Scientist: The target is a bacterial mRNA interferase: MTKKSFPKRYEIFYADLNPTIGSEIKKVRPVVIISQNEMNKYLKTVVVCPLTSKLHPMWKSRIQIECAKTQSEIAIDQIRTISKQRLKKKIDSLAPDISAQLRFIITEMYGE

The starting antibody Fv, with heavy (HC) and light (LC) chains each numbered sequentially: VH: QVQLQQPGTELVKPGASVKLSCKASGYTFTFYNMHWVKQRPGQGLEWIGHILPFNGLTNYNEKFKRMATLTVDKSSSTAYMQLSSLTSEDSAVYYCARPDENLVHGGMYWGQGTSVTVSS VL: EIQMTQTTSSLSASLGDRVTISCRASQDISGYLNWYQQKPDGTVKLLIYYAKSLQSGVPSRFSGSGSGTDYSLTISNLEQEDIATYFCQQDNSIPLTFGGGTKLEIK

Predicted complex (target, then binder):
């Protein structure tokens, strides 16, 4: 029985992404936690991908999903580290098949 | 190198169904959406929908929902589109396409297309 | 659904000419526009993505311009191999939509 709670990998939270600079995705919007749970438990930060309702299904860096009854996409090209203090309400978690696609695309963007 | 192989022609009678194939090679077939596009003679191009081979998840243009069915065979890296209850308006070239190699802001990489002729 | 319009359906030009093909969207598409070349044999190839970015392997005589609702493809120093039909396509929102095409012929 654990009394500590931390944001878990592949959970989706509303997050306040302001302030931002340039073309960074901004506003309060859903983000998916992509950092490993050891990081999420012990660090003050998490690594996330924001969700957006501006859909680009031809982009390899975007994954189409439905979140909170809204057609959305995970913007892997907008990976960022944020303070846990930016996280608000948890609203969902990724399905295993979507999380597998997300890991593949991250590897394509940052691997060889 | 990436290849999307489609048969060249299909001749079909009105009211019948046809299953078009698109065999993929040269990339990781399972994790990229496969798109399908229709081009009628002398007319523009219409996006039909896409399928993710990993889990079979589809998204259709509403115009085509009732006549097109997208499937895959992961073991042969082949995408399929079944068109049902064909009429002469369904005579067209049907392309499969995947996201091009650009990671962002990219377009489609296209197969060679299958010419479907529906005639009585 | 975003309507894409290429008002010129057919265009004739001479080798060495500079030609411009126009494409208009029914609403702002924020530069999310691609240009394709379809050869007479039906082969389709991406030329320009994100309105202005030249696809790898495409000759530099092809260029894209425009913003908002109005976009153009320019071919400078026209060559015989450029005989094709050219389509614009928006990827700002689904359903993805295409212009009607502009067929280019060499005199």
């Amino acid at each position: 029985m654990t009394k500590k709670s931390f944001p878990k990998r592949y959970e989706i939270f509303y997050a306040d992404l302001n302030p931002t600079i340039g073309s960074e995705i901004k506003k309060v919007r859903p983000v998916v936690i992509i950092s490993q749970n050891e990081m999420n438990k012990y660090l003050k930060t998490v690594v996330v991908c924001p969700l957006t309702s501006k859909l680009h299904p031809m982009w390899k860096s975007r994954i189409q999903i439905e979140c909170a009854k809204t057609q959305s996409e995970i913007a892997i090209d907008q990976i960022r580290t944020i303070s846990k203090q930016r996280l608000k309400k948890k609203i969902d978690s990724l399905a295993p098949d979507i999380s597998a696609q997300l890991r593949f695309i991250i590897t394509e963007m940052y691997g060889e | 190198q990436v290849q999307l192989q489609q048969p060249g022609t299909e001749l079909v009678k009105p009211g019948a169904s046809v299953k078009l194939s698109c065999k993929a090679s040269g990339y990781t077939f399972t994790f990229y959406n496969m798109h399908w596009v229709k081009q009628r003679p002398g007319q523009g191009l219409e996006w039909i929908g896409h399928i993710l081979p990993f889990n079979g998840l589809t998204n259709y243009n509403e115009k085509f929902k009732r006549m097109a069915t997208l499937t895959v065979d992961k073991s042969s890296s082949t995408a399929y589109m079944q068109l049902s209850s064909l009429t002469s308006e369904d005579s067209a070239v049907y392309y499969c396409a995947r996201p091009d190699e650009n990671l962002v802001h990219g377009g489609m990489y296209w197969g060679q297309g299958t010419s479907v002729t529906v005639s009585s | 659904e975003i309507q894409m319009t290429q008002t010129t359906s057919s265009l004739s030009a001479s080798l060495g000419d500079r030609v411009t093909i126009s494409c208009r969207a029914s609403q702002d598409i924020s530069g999310y526009l691609n240009w394709y070349q379809q050869k007479p044999d039906g082969t389709v190839k991406l030329l320009i993505y994100y309105a202005k970015s030249l696809q790898s392997g495409v000759p530099s005589r092809f260029s894209g311009s425009g913003s908002g609702t109005d976009y153009s493809l320019t071919i400078s120093n026209l060559e015989q191999e450029d005989i094709a039909t050219y389509f614009c396509q928006q990827d700002n929102s689904i359903p993805l939509t295409f212009g009607g095409g502009t067929k280019l012929e060499i005199k």

Colleague: All structures and effects on binding here are computed predictions, not measurements.

Scientist: Is the LC Asn92 to Asp mutant a poorer binder than the starting design?

Colleague: No, it is predicted to bind better. The hydrogen bond to target Lys54 becomes a salt bridge, and the residue's backbone now bonds to target His56. Pairing opposite charges probably helps. This becomes the working design.

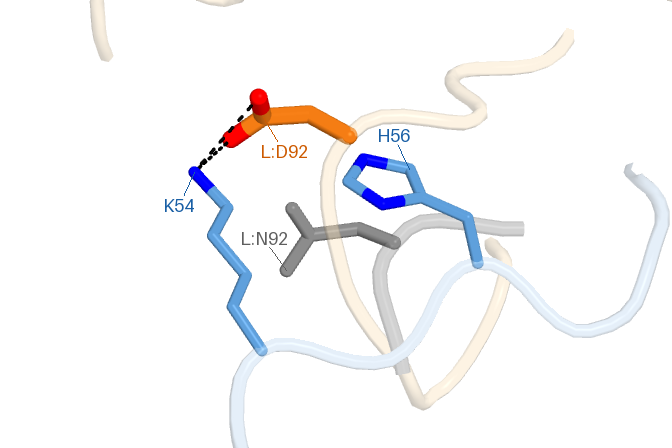
LC Asn92 to Asp beside target Lys54 and His56, with the old side chain gray, the new one orange and target residues blue. Throughout, dashed lines are the polar contacts of just the one model drawn; the discussion ignores those that don't recur across predictions.

Scientist: Is combining HC Leu52 to Phe, HC Met108 to Leu and LC Asp91 to His an upgrade?

Colleague: Yes, a predicted upgrade, and all three stay. HC Leu52 only grazes target Gln101, whereas the larger Phe rests against Ile63, Gln64 and Gln101. LC His91 turns glancing contacts into packing on target Met58 and Trp59, with a hydrogen bond to the latter. HC Leu108 keeps the contact with target Met58. Fuller packing may explain the gain, but no single substitution can be credited.

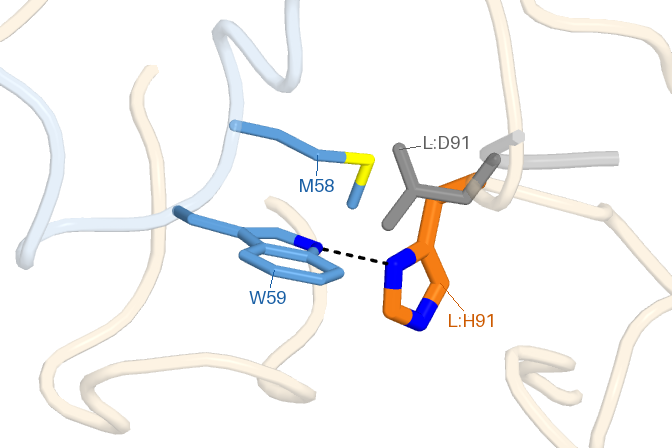
LC Asp91 to His beside target Met58 and Trp59.

Scientist: What do HC Asn33 to Pro, HC Val104 to Ile and LC His91 to Gly together do to target engagement?

Colleague: Probably weaken it. Pro cannot donate the hydrogen bond HC Asn33 makes to target Pro57's backbone, and Gly gives up the ring that meets target Met58 and Trp59. HC Ile104 keeps target Trp59 but loses Asp77. The grip on this loop seems to loosen.

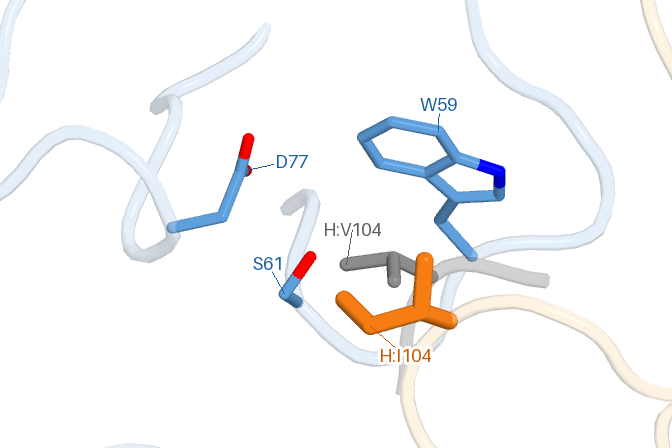
HC Val104 to Ile near target Trp59, Ser61 and Asp77.

Scientist: Would HC Phe31 to Ser make the binder better?

Colleague: Probably not; it looks unchanged, so Phe stays. Phe lies against target Gln101 and Phe104, while Ser scarcely reaches Gln101. That helix contact appears dispensable.

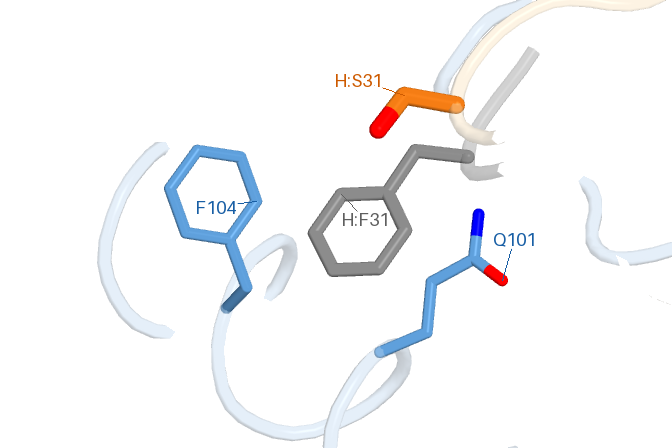
HC Phe31 to Ser near target Gln101 and Phe104.

Scientist: Is the mutant with HC Leu103 to Asp, LC Tyr32 to Asn and LC Asn34 to Thr a poorer binder than the working design?

Colleague: Yes, far poorer in the prediction, and the binder shifts position. HC Asp103 forms a salt bridge with target Lys60, but loses Leu's backbone-to-backbone bonds with Lys60 and Ser61 and its contact with Met109. LC Asn32 lacks Tyr's packing on target Trp59, and LC Thr34 loses a faint touch on Met58. A new salt bridge evidently need not offset such losses.

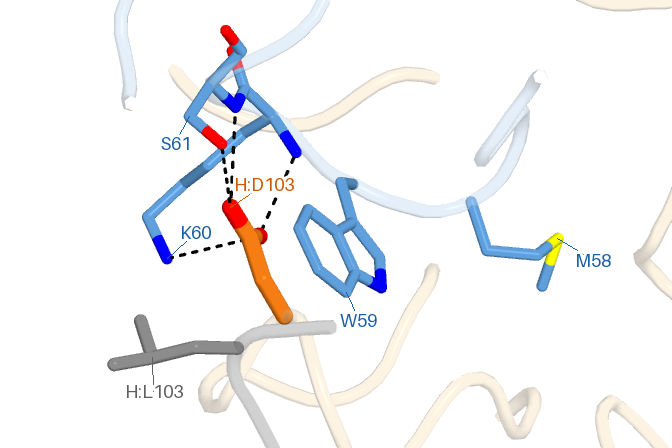
HC Leu103 to Asp near target Met58, Trp59, Lys60 and Ser61, with the old binder overlaid on the new pose.

Scientist: Is HC Phe54 to Val an upgrade?

Colleague: Yes, a modelled upgrade, and it carries forward. Both side chains sit against Asp97 and Ile98 in the target's helix, so a ring seems unnecessary. The contacts don't explain why Val is favored.

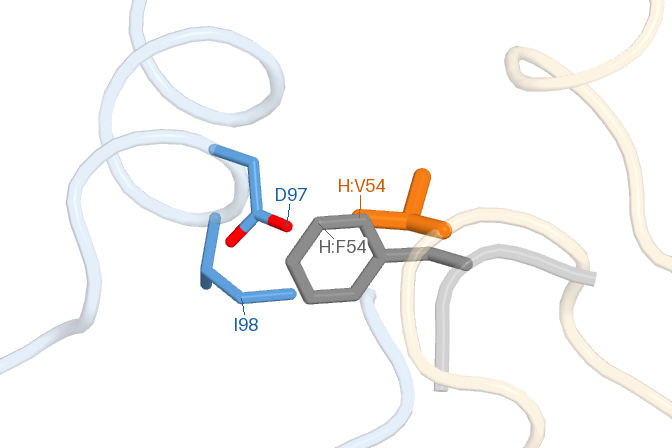
HC Phe54 to Val beside target Asp97 and Ile98.

Scientist: Predict the consequence of HC Leu57 to Tyr, HC Gly106 to Leu and LC Asn34 to Asp.

Colleague: Probably much weaker engagement. HC Tyr57 adds target Gln71 to Leu's contacts with Ile65 and Glu66, HC Leu106 reaches target Trp59, and LC Asp34 still only brushes Met58. But HC Leu103 loses its backbone pairing with target Lys60 and Ser61. Replacing the flexible Gly may distort CDR-H3, though that change isn't isolated.

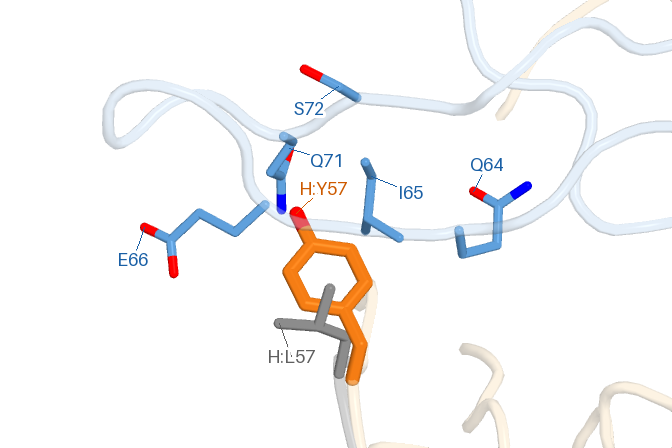
HC Leu57 to Tyr near target Gln64, Ile65, Glu66 and Gln71.

Scientist: Would LC Asn34 to Glu improve the binder?

Colleague: Probably not; it looks equivalent and isn't kept. Either residue hardly meets target Met58. Hydrogen bonds to target Lys60 are traded, with the HC Asp100 and Glu101 backbones gaining them as HC Tyr32 and Leu103 lose theirs.

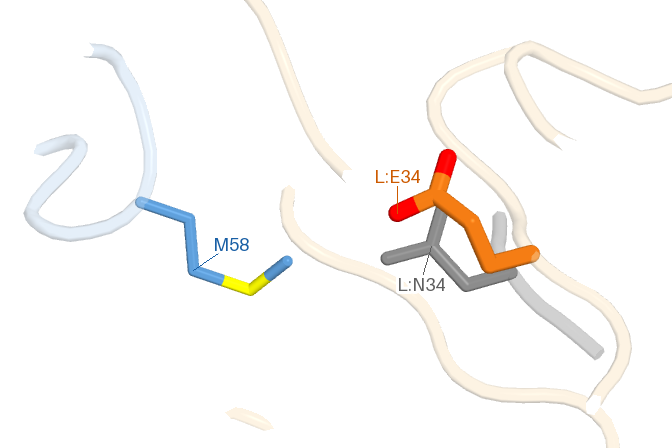
LC Asn34 to Glu near target Met58.

Scientist: Is the mutant with HC Phe31 to Lys, LC Asn34 to Glu and LC Ser93 to Gly a poorer binder?

Colleague: No, it is expected to bind better and becomes the working design. HC Lys31 keeps the backbone bond to target Gln101, and its long side chain lies along Gln101 and Phe104. LC Glu34 remains marginal, and LC Gly93 just skims target Leu55, where Ser had no steady contact. HC Tyr32 also gains target Ile105. Closer helix packing may help, but the credit cannot be divided.

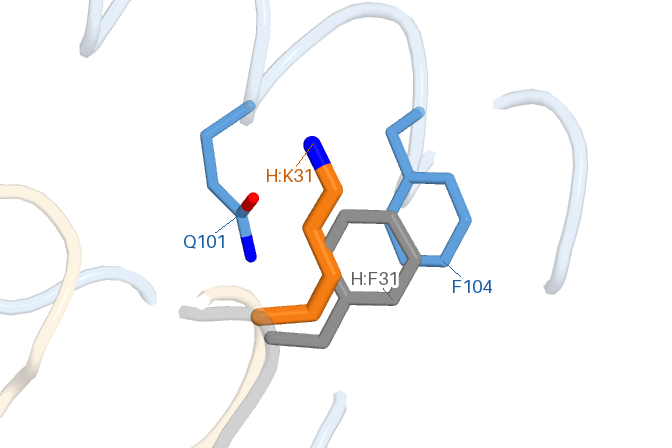
HC Phe31 to Lys beside target Gln101 and Phe104.

Scientist: Are HC Phe52 to Tyr, HC Pro99 to Asn and HC Leu108 to Ile together an upgrade?

Colleague: No, a large predicted downgrade. HC Tyr52 hydrogen-bonds to target Gln101 instead of packing there. HC Asn99 leaves target Lys60 for Met58, which HC Ile108 still touches. HC His35 and Asp100 lose bonds to target Pro57 and Lys60, respectively. Perhaps the rigid Pro holds CDR-H3 in shape, but any of the three could be responsible.

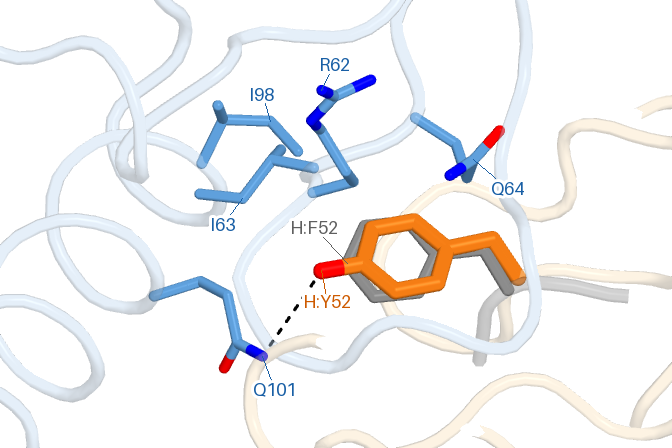
HC Phe52 to Tyr near target Ile63, Gln64 and Gln101.

Scientist: What is the consequence of HC Glu101 to Gly?

Colleague: Probably weaker engagement. The Glu backbone hydrogen-bonds to target Lys60, which Gly hardly contacts. Gly may leave the loop too flexible, and it removes a negative charge near that lysine.

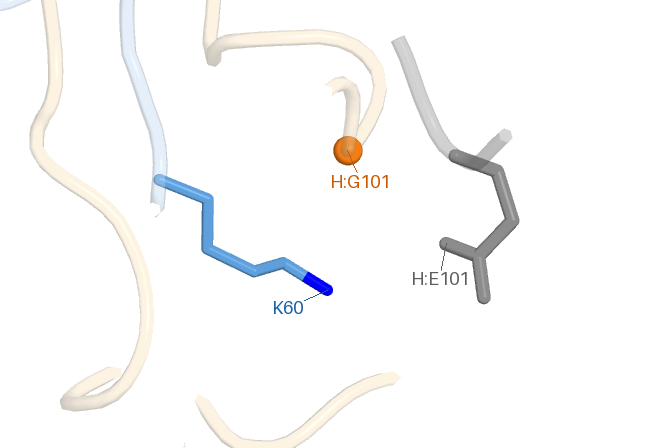
HC Glu101 to Gly near target Lys60.

Scientist: Would HC Asn59 to Phe make the binder better?

Colleague: Probably not; it looks worse. Phe trades Asn's hydrogen bond to target Gln71 for packing on Leu55 and Gln71. The polar contact appears more valuable.

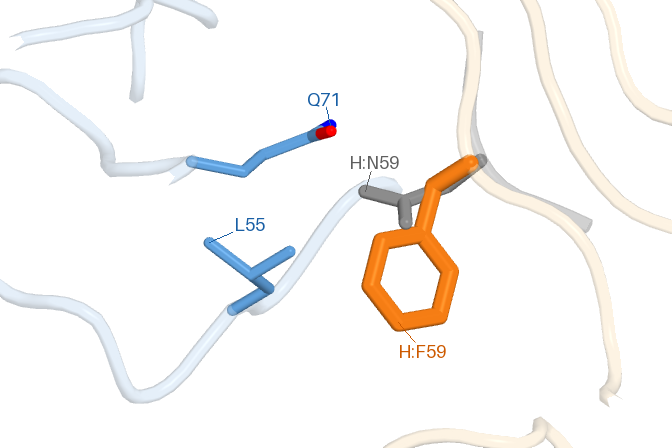
HC Asn59 to Phe beside target Leu55 and Gln71.

Scientist: Is the HC Phe52 to Leu mutant a poorer binder?

Colleague: Yes, poorer by prediction. Leu keeps target Gln64 but loses Ile63 and Gln101. This isolates the position and suggests that Phe's broad ring is useful for spanning the target's strand and helix.

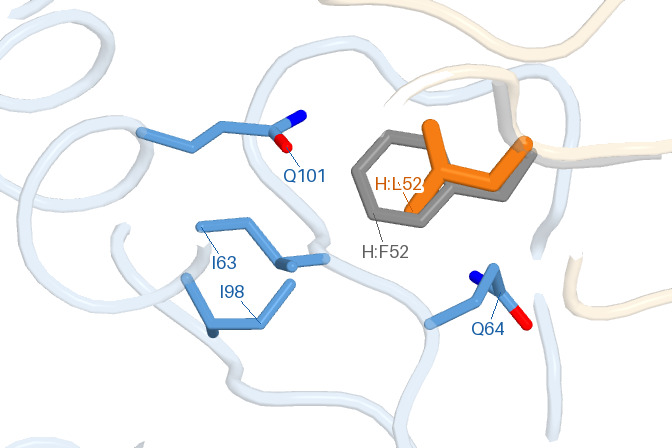
HC Phe52 to Leu near target Ile63, Gln64 and Gln101.

Scientist: Is combining HC Tyr32 to Asn, HC Phe52 to Leu and HC Gly107 to Tyr an upgrade?

Colleague: No, a steep computed downgrade. HC Asn32 gives up Tyr's packing on target Lys60, Phe104 and Ile105, and HC Leu52 only grazes Phe's partners. HC Tyr107 settles against target Met58, but HC Asp100 and Leu103 lose their bonds to Lys60. The drop exceeds that with HC Leu52 alone, so the other changes probably add harm.

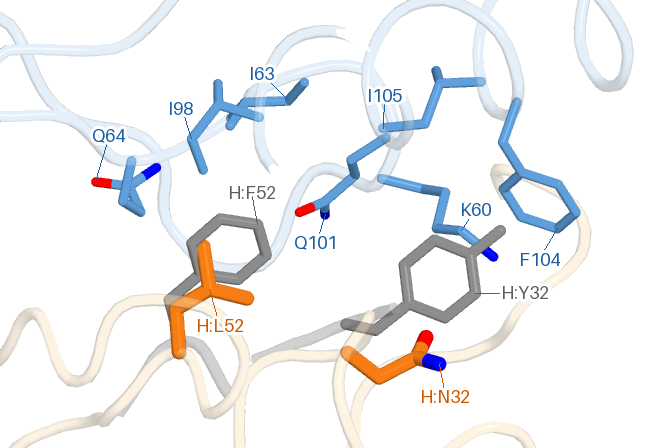
HC Phe52 to Leu and HC Tyr32 to Asn near target Lys60, Ile63, Gln64, Gln101, Phe104 and Ile105.

Scientist: Predict the consequence of HC Asn59 to Val.

Colleague: Probably weaker engagement. Like Phe, Val touches target Leu55 and Gln71 but forfeits the hydrogen bond. Small and large nonpolar replacements both fall short, which points to polarity rather than size.

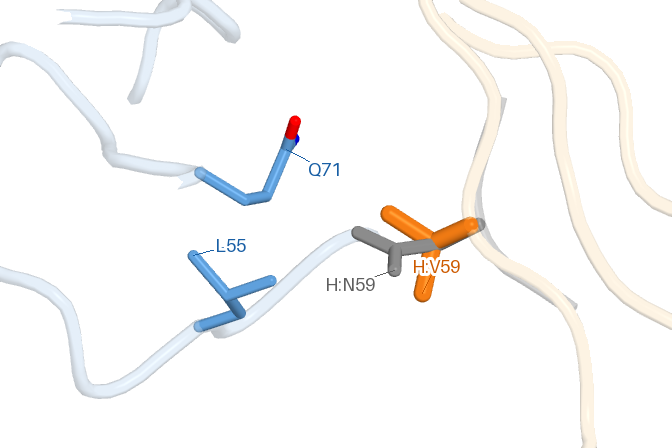
HC Asn59 to Val beside target Leu55 and Gln71.

Scientist: Which design comes out best?

Colleague: The working design, which is predicted to bind far better than the start, with a confidently modelled interface. It carries HC Lys31, Phe52, Val54 and Leu108, and LC Glu34, His91, Asp92 and Gly93.

Its sequence: VH: QVQLQQPGTELVKPGASVKLSCKASGYTFTKYNMHWVKQRPGQGLEWIGHIFPVNGLTNYNEKFKRMATLTVDKSSSTAYMQLSSLTSEDSAVYYCARPDENLVHGGLYWGQGTSVTVSS VL: EIQMTQTTSSLSASLGDRVTISCRASQDISGYLEWYQQKPDGTVKLLIYYAKSLQSGVPSRFSGSGSGTDYSLTISNLEQEDIATYFCQQHDGIPLTFGGGTKLEIK

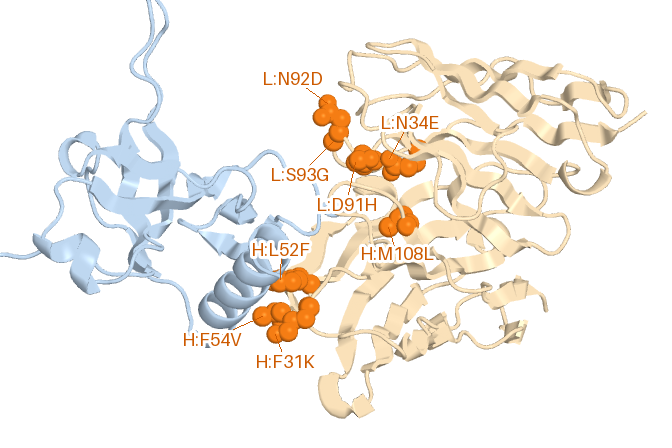
The final complex, with the target pale blue, the binder pale orange and side chains that differ from the start as orange spheres.

Scientist: What does this target want from a binder?

Colleague: The predictions favor a close hold on its loop from Lys54 to Ser61. That means an acid at LC 92 for target Lys54, hydrogen-bond donors at HC 33 and 35 for the Pro57 backbone, rings at LC 32 and 91 for Trp59, and nonpolar packing from HC 108 on Met58. CDR-H3, including HC Glu101, should keep its backbone against target Lys60.

Beyond that loop, they favor Phe at HC 52 between strand and helix, a compact Val at HC 54, and Asn at HC 59 for target Gln71. HC Tyr32 covers target Phe104 and Ile105, while HC 31 is more tolerant.

They disfavor Leu at HC 52, Gly at HC 101 and nonpolar residues at HC 59. Stripping the interface's rings or replacing CDR-H3's proline and glycines also looks risky, though most of that evidence comes from combined substitutions.